# Varying a minibinder against zymogen granule protein 16 homolog B-like

The surface covered by this 65-residue minibinder consisted mostly of loops, with a few strand residues, and mixed hydrophobic side chains with arginines and histidines. It belongs to zymogen granule protein 16 homolog B-like, from Laurasiatheria. All structures and outcomes here were computed rather than measured, so real binding may differ.

Target sequence: MLLWLTLAVLWSTPCWADQMYGNARGTYFSSTPDNTNDISGIRVSISLIGIIRSVQLRYGSNWSGIYGVRGGWAEEFLLGPDEYIVGLVGSHGIYISYLVVYTNLGRWAPLGMGRGYSFTASPNEPGKILTGIFGRTHGLGITGIGFKWDYPLADQPPTPAPIPALSTRPKEFTQLHTALACGL

Starting binder: MEVELLPGDYVLVRYDGDDDDFGPGELLFRNVPGALEELLEHAESPAEAAFYRRAYAAMRERLAQ

The predicted pose of the binder on its target:
Amino acid sequence: MLLWLTLAVLWSTPCWADQMYGNARGTYFSSTPDNTNDISGIRVSISLIGIIRSVQLRYGSNWSGIYGVRGGWAEEFLLGPDEYIVGLVGSHGIYISYLVVYTNLGRWAPLGMGRGYSFTASPNEPGKILTGIFGRTHGLGITGIGFKWDYPLADQPPTPAPIPALSTRPKEFTQLHTALACGL
Amino acid sequence: MEVELLPGDYVLVRYDGDDDDFGPGELLFRNVPGALEELLEHAESPAEAAFYRRAYAAMRERLAQ
């Protein structure tokens, strides 16, 4: 029995898929994680008619492969030291047409030029930053896009030094299966 | 199809999912010279090309009003 009687967000049922904005049409892509570098830039290519055809992410000094389709006009936004993307606003119809990225240092950059249905993407916890993207690609460009959020690698504490064999043996653990998880 | 004209020569075409290749949704594009040609160049089927032609025609009809 719930302590409070409301299931106020009945239509916000958790699911297995991360939040994707736009349409589910096309071939799925997911950015390759980088365990060494945080995102240091974002580049989009934009078609004549204002559709985002592709996205690339910069990790350290290197650009990822193209997520989307080739062609169009490139626009890019490079991050400075200790600068991270902490939110995005975008717009779409069948295709993603516009992304505005916002940083923790109060900078922002519009990528593309569009209107349509707006969405706002931000992490569910303070301190998380953009660490990747996923989405779908069809014909002209990107039809759906989603964002991966995690803490910056630079903020992780140093790994503690190994210690000699413990005097306390591990006890039996209750096995917690996380076989099903719904994230938004 | 319903057409909404937006600032900056953008056009939003809403349709109800009767087309073969698309469910209900919206096509957003900028109406510039060559727009239809770009849509058609990247159509992946005759049904998709027909959809883009219908959307473009709906835009043209709306602009004529």

In the starting model, the binder's third strand made backbone hydrogen bonds to target Ile49 and Ile94, while its helices reached target Arg53 and the loop from His138 to Leu140. Each variant was made from the best design so far, the incumbent, and compared with it. All changes were in the binder.

## Val32Gln

Per the model, Val32Gln probably impaired recognition of the target. This loop valine had rested against target Leu48, and the variant could not be placed reliably. A polar amide presumably suited the leucine less well.

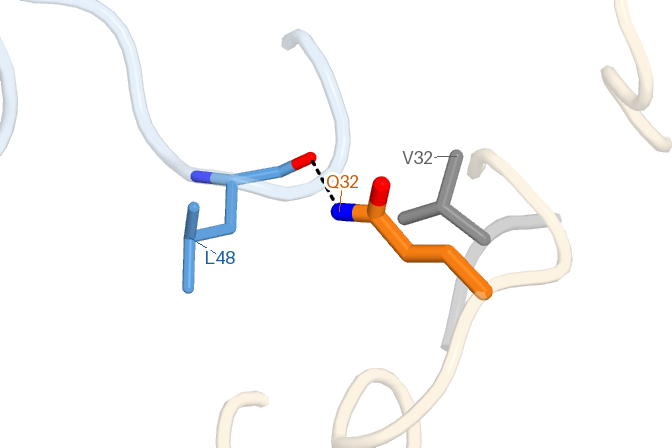
Val32Gln beside target Leu48, with the old side chain gray, the new one orange and the target blue. The close-ups each come from a single predicted structure, whose polar contacts are dashed; the text follows the consensus of the predictions, so the two can differ.

## His42Gln

What His42Gln did was sharply reduce predicted binding. From the first helix, His42 had hydrogen-bonded to target Arg53 and lain against Arg53, Gly139 and Leu140. No dependable pose emerged. Glutamine can also hydrogen-bond, so the ring's shape may have mattered.

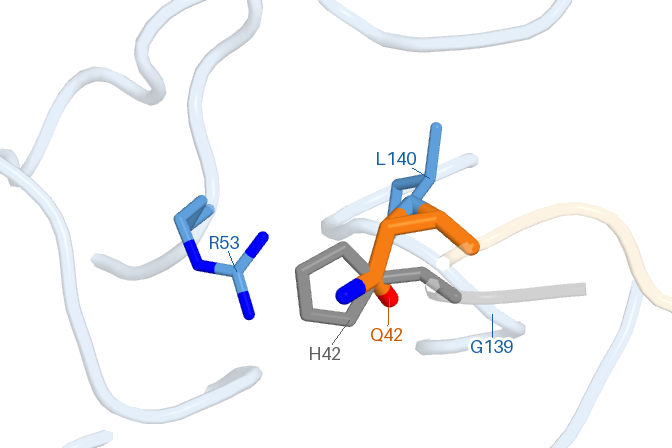
His42Gln with target Arg53, Gly139 and Leu140.

## Glu38Tyr

Modelled binding under Glu38Tyr was impaired. Glu38, in the first helix, had hydrogen-bonded to target Ser47 and the Leu48 backbone while touching Leu48 and Ile49. The variant's placement was uncertain, but a bulky ring seemed a poor substitute for the carboxylate.

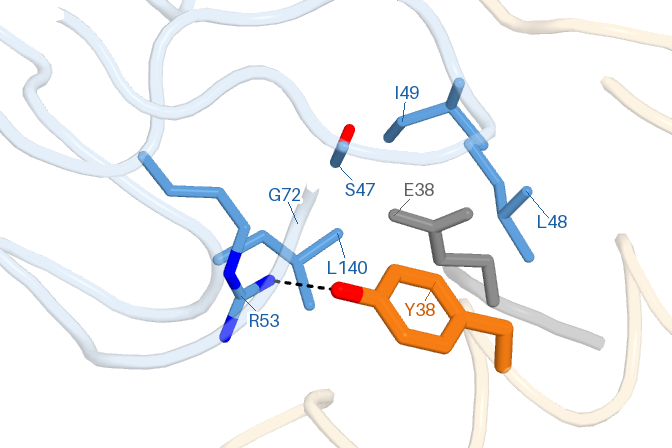
Glu38Tyr with target Ser47, Leu48, Ile49 and Arg53.

## Glu48His

With Glu48His, the predicted association seemed to deteriorate severely. Glu48, in the second helix, had hydrogen-bonded to target His138. The model could not settle the new complex; perhaps histidine lacked the reach or charge to serve the same partner.

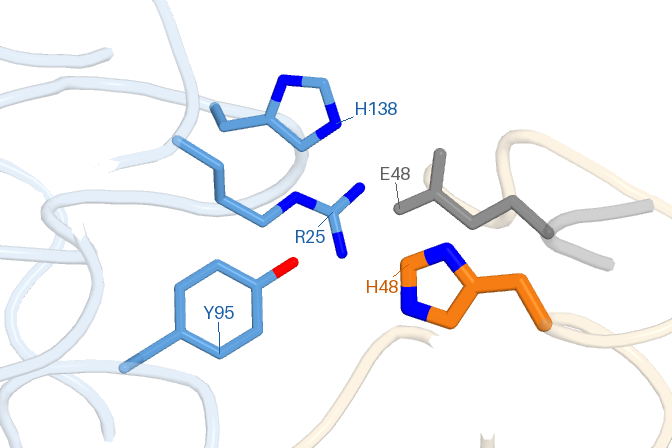
Glu48His with target Arg25, Tyr95 and His138.

## Glu38Asp

Glu38Asp had lower predicted affinity than the incumbent. No trustworthy pose showed what became of the hydrogen bonds to target Ser47 and Leu48. Aspartate keeps the charge but is a methylene shorter, suggesting that reach mattered.

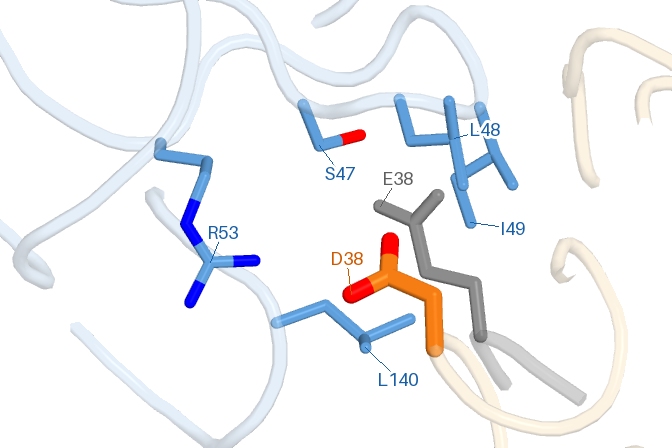
Glu38Asp with target Ser47, Leu48, Ile49 and Arg53.

## Arg14Gln and His42Leu

For computed binding, Arg14Gln with His42Leu was highly detrimental. Arg14, in the second strand, had made no steady target contact, whereas leucine could not reproduce the His42 hydrogen bond to target Arg53. That made position 42 the likelier cause, though the pose was uncertain and neither change was tested alone.

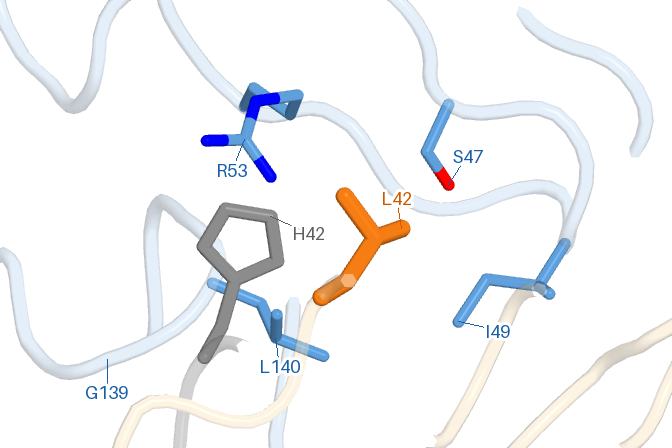
His42Leu with target Arg53, Gly139 and Leu140.

## Leu39Phe

Per the model, Leu39Phe probably enhanced recognition. Leu39, in the first helix, had touched target Ile49; phenylalanine kept that contact and also reached Leu140. Bridging these hydrophobic side chains apparently outweighed the loss of binder Glu38's hydrogen bond to the target Leu48 backbone. This variant replaced the starting design as incumbent.

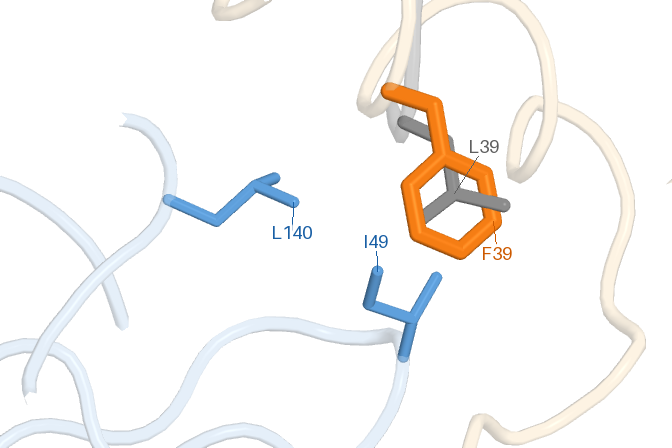
Leu39Phe with target Ile49 and Leu140.

## His42Gln in the Phe39 background

What His42Gln did here was cut predicted binding steeply. His42 had still hydrogen-bonded to target Arg53 and touched Gly139 and Leu140, and glutamine again left the complex poorly defined. The binder's new phenylalanine evidently could not compensate.

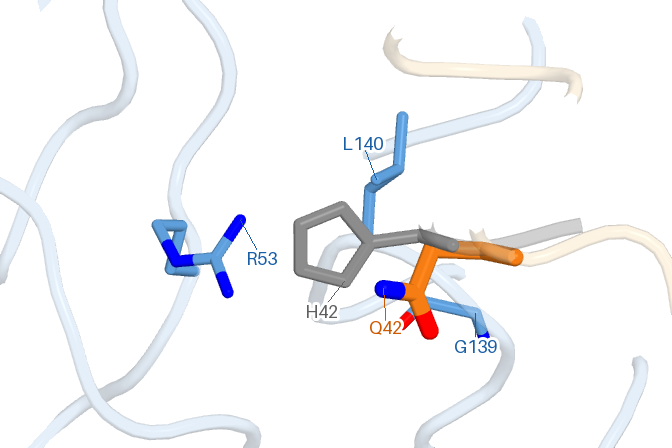
His42Gln beside target Arg53, Gly139 and Leu140.

## Asp21Leu and Glu48Met

Expected binding under Asp21Leu and Glu48Met was greatly impaired. The backbone of loop residue Asp21 had hydrogen-bonded to target Arg25, while Glu48 in this incumbent formed a salt bridge with Arg25 besides bonding to His138. No reliable pose resulted. Losing the Glu48 carboxylate was a plausible cause, but the changes were not separated.

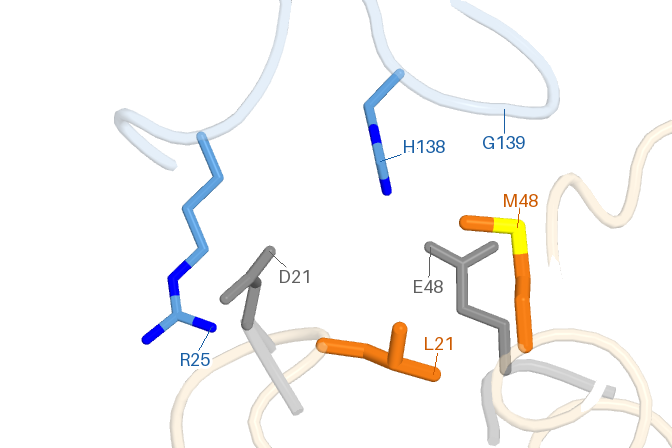
Asp21Leu and Glu48Met with target Arg25, His138 and Gly139.

## Glu48Tyr

With Glu48Tyr, the modelled association seemed to weaken drastically. The new contacts could not be assigned, but neutral tyrosine could not replace the salt bridge to target Arg25, and its ring probably fitted poorly beside His138.

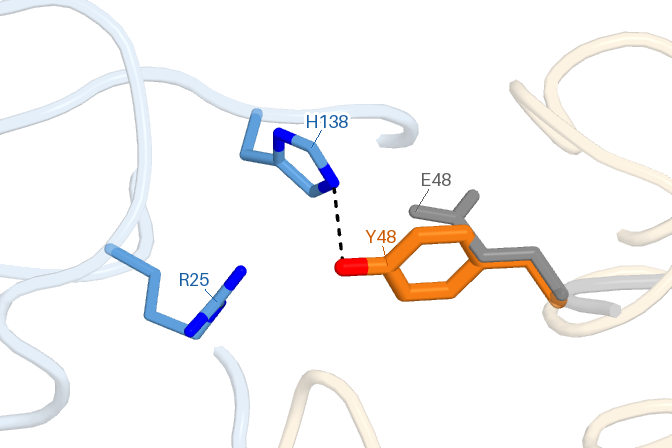
Glu48Tyr with target Arg25 and His138.

## His42Glu

His42Glu had far lower predicted affinity than the incumbent. An acid might have seemed a natural partner for target Arg53, yet no convincing pose formed. I took this as further evidence that histidine's fit against target Gly139 and Leu140 mattered alongside its hydrogen bond.

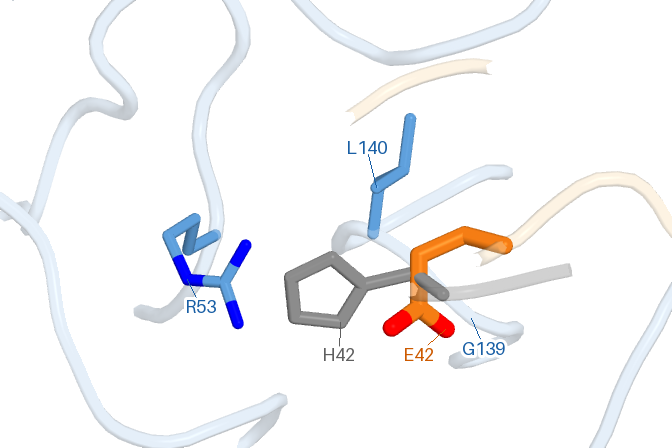
His42Glu with target Arg53, Gly139 and Leu140.

## Phe22Ile

For predicted binding, Phe22Ile was strongly detrimental. This loop phenylalanine had lain against target Arg25 and Ile94, whereas isoleucine only grazed Arg25. Binder Tyr52 also lost contact with target Leu140. Hydrophobicity alone was apparently insufficient without the ring's reach and flat face.

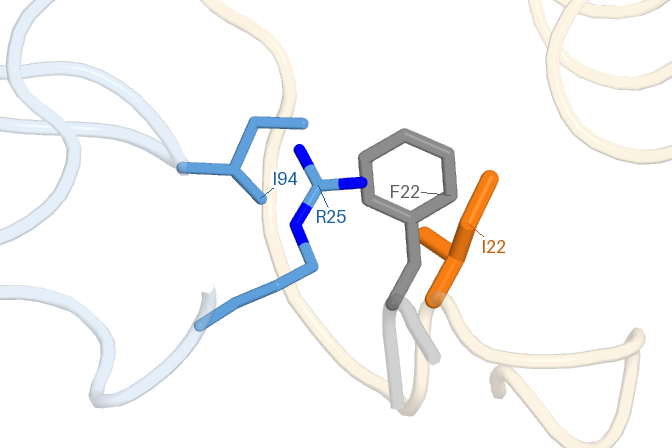
Phe22Ile with target Arg25 and Ile94.

## Leu28Tyr and Phe29Tyr

Per the model, Leu28Tyr with Phe29Tyr probably enhanced recognition. In the third strand, Leu28 had touched target Arg115, and tyrosine extended that contact to Gly93 and Gly116. Tyr29 met target Ile49 as phenylalanine had, while binder Leu6 lost contact with Arg115. Glycines leave backbone accessible to a flat ring, which could explain the gain, although neither change was isolated. Both joined Phe39 in the new incumbent.

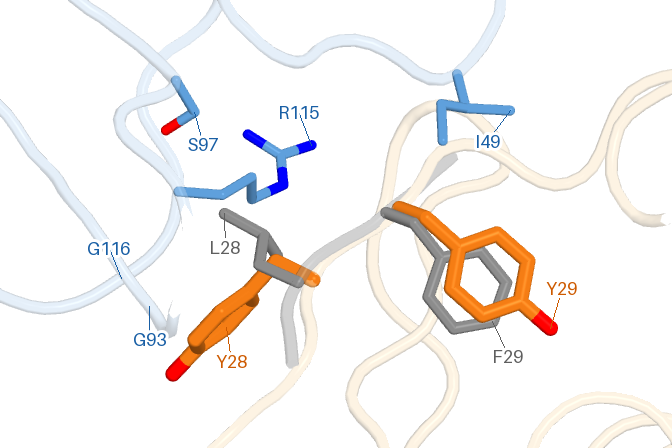
Leu28Tyr and Phe29Tyr with target Ile49, Gly93, Arg115 and Gly116.

## Asp21Tyr

What Asp21Tyr did, basically, was leave predicted binding as it was. Tyrosine kept the backbone hydrogen bond to target Arg25 and added further hydrogen bonding and packing with it. Target Leu140 gained contact with binder Glu38 but lost it with Tyr52. The added contacts brought no clear benefit, and the incumbent kept Asp21.

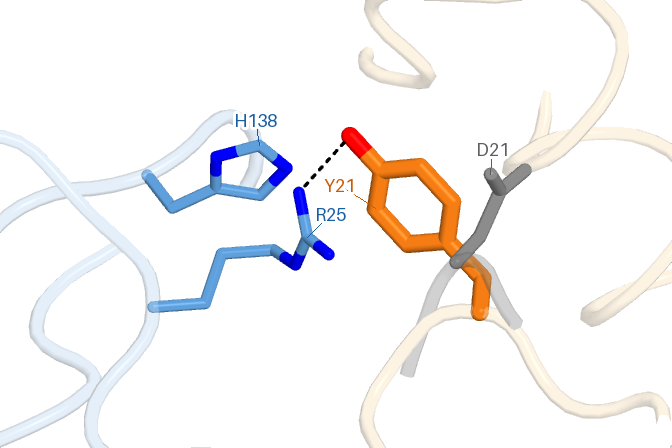
Asp21Tyr with target Arg25 and His138.

## Glu38Gln

Computed binding under Glu38Gln was severely impaired. In this incumbent, Glu38 had touched target Ile49 and formed a salt bridge with Arg53; glutamine merely brushed Leu48, Ile49 and Leu140. Since the side chains are similar in size, the lost charge was the likely cause.

Contacts shifted elsewhere too. Binder Tyr28 gained target Ser97 and Gly114, and binder Glu48 regained its salt bridge to Arg25. However, binder Pro7 and Tyr10 lost contacts with target Arg115, and binder Asp21 lost its bond to Arg25.

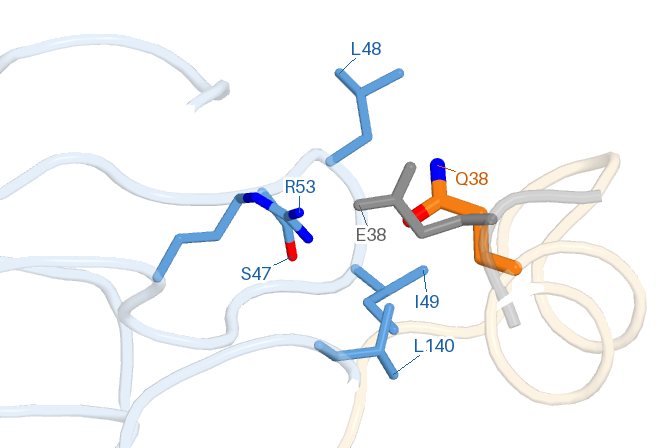
Glu38Gln with target Leu48, Ile49, Arg53 and Leu140.

## Tyr15Phe

With Tyr15Phe, the predicted association seemed to improve. Both rings, on the second strand, rested against target Ile94, so the contacts did not explain the gain. Removing the hydroxyl may have suited that nonpolar neighbour. The change was kept.

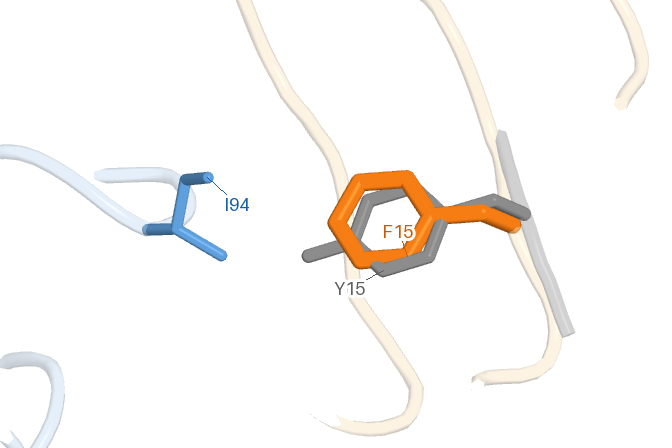
Tyr15Phe with target Ile94.

## Tyr15Phe, Leu28Tyr, Phe29Tyr and Leu39Phe together

The best design carried these four changes. It was predicted to be far better than the start, with a confidently modelled interface.

Final binder: MEVELLPGDYVLVRFDGDDDDFGPGELYYRNVPGALEEFLEHAESPAEAAFYRRAYAAMRERLAQ

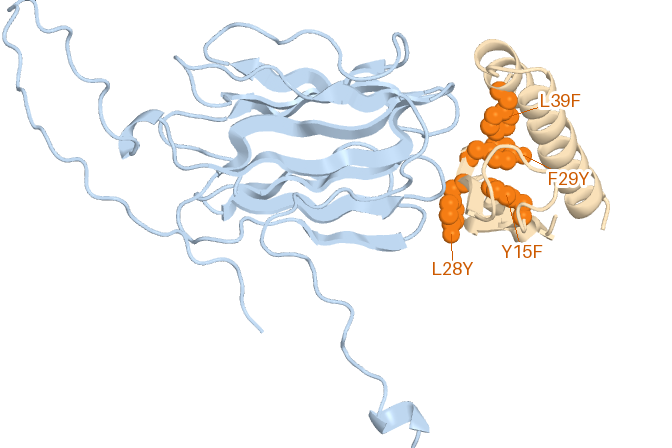
The final complex, with the target pale blue, the binder pale orange and the side chains that differ from the start as orange spheres.

The predictions favored a binder whose third strand bonded to the target backbone through Glu26 and Arg30, with aromatic side chains around it. These were Phe39 across target Ile49 and Leu140, Phe15 and Phe22 against target Ile94, and the Tyr28 and Tyr29 pair against target Arg115 and Ile49 respectively. They also favored nonpolar Val32 beside target Leu48.

Three polar binder positions accepted none of the replacements tried: His42 against target Arg53, Gly139 and Leu140; Glu38, with its full length and charge, near target Arg53; and Glu48 facing target His138. Binder position 21 tolerated tyrosine without gain. On these predictions, the things to avoid were replacing those three polar residues, even conservatively, trading the ring at 22 for a smaller branched side chain, and putting a polar amide at 32.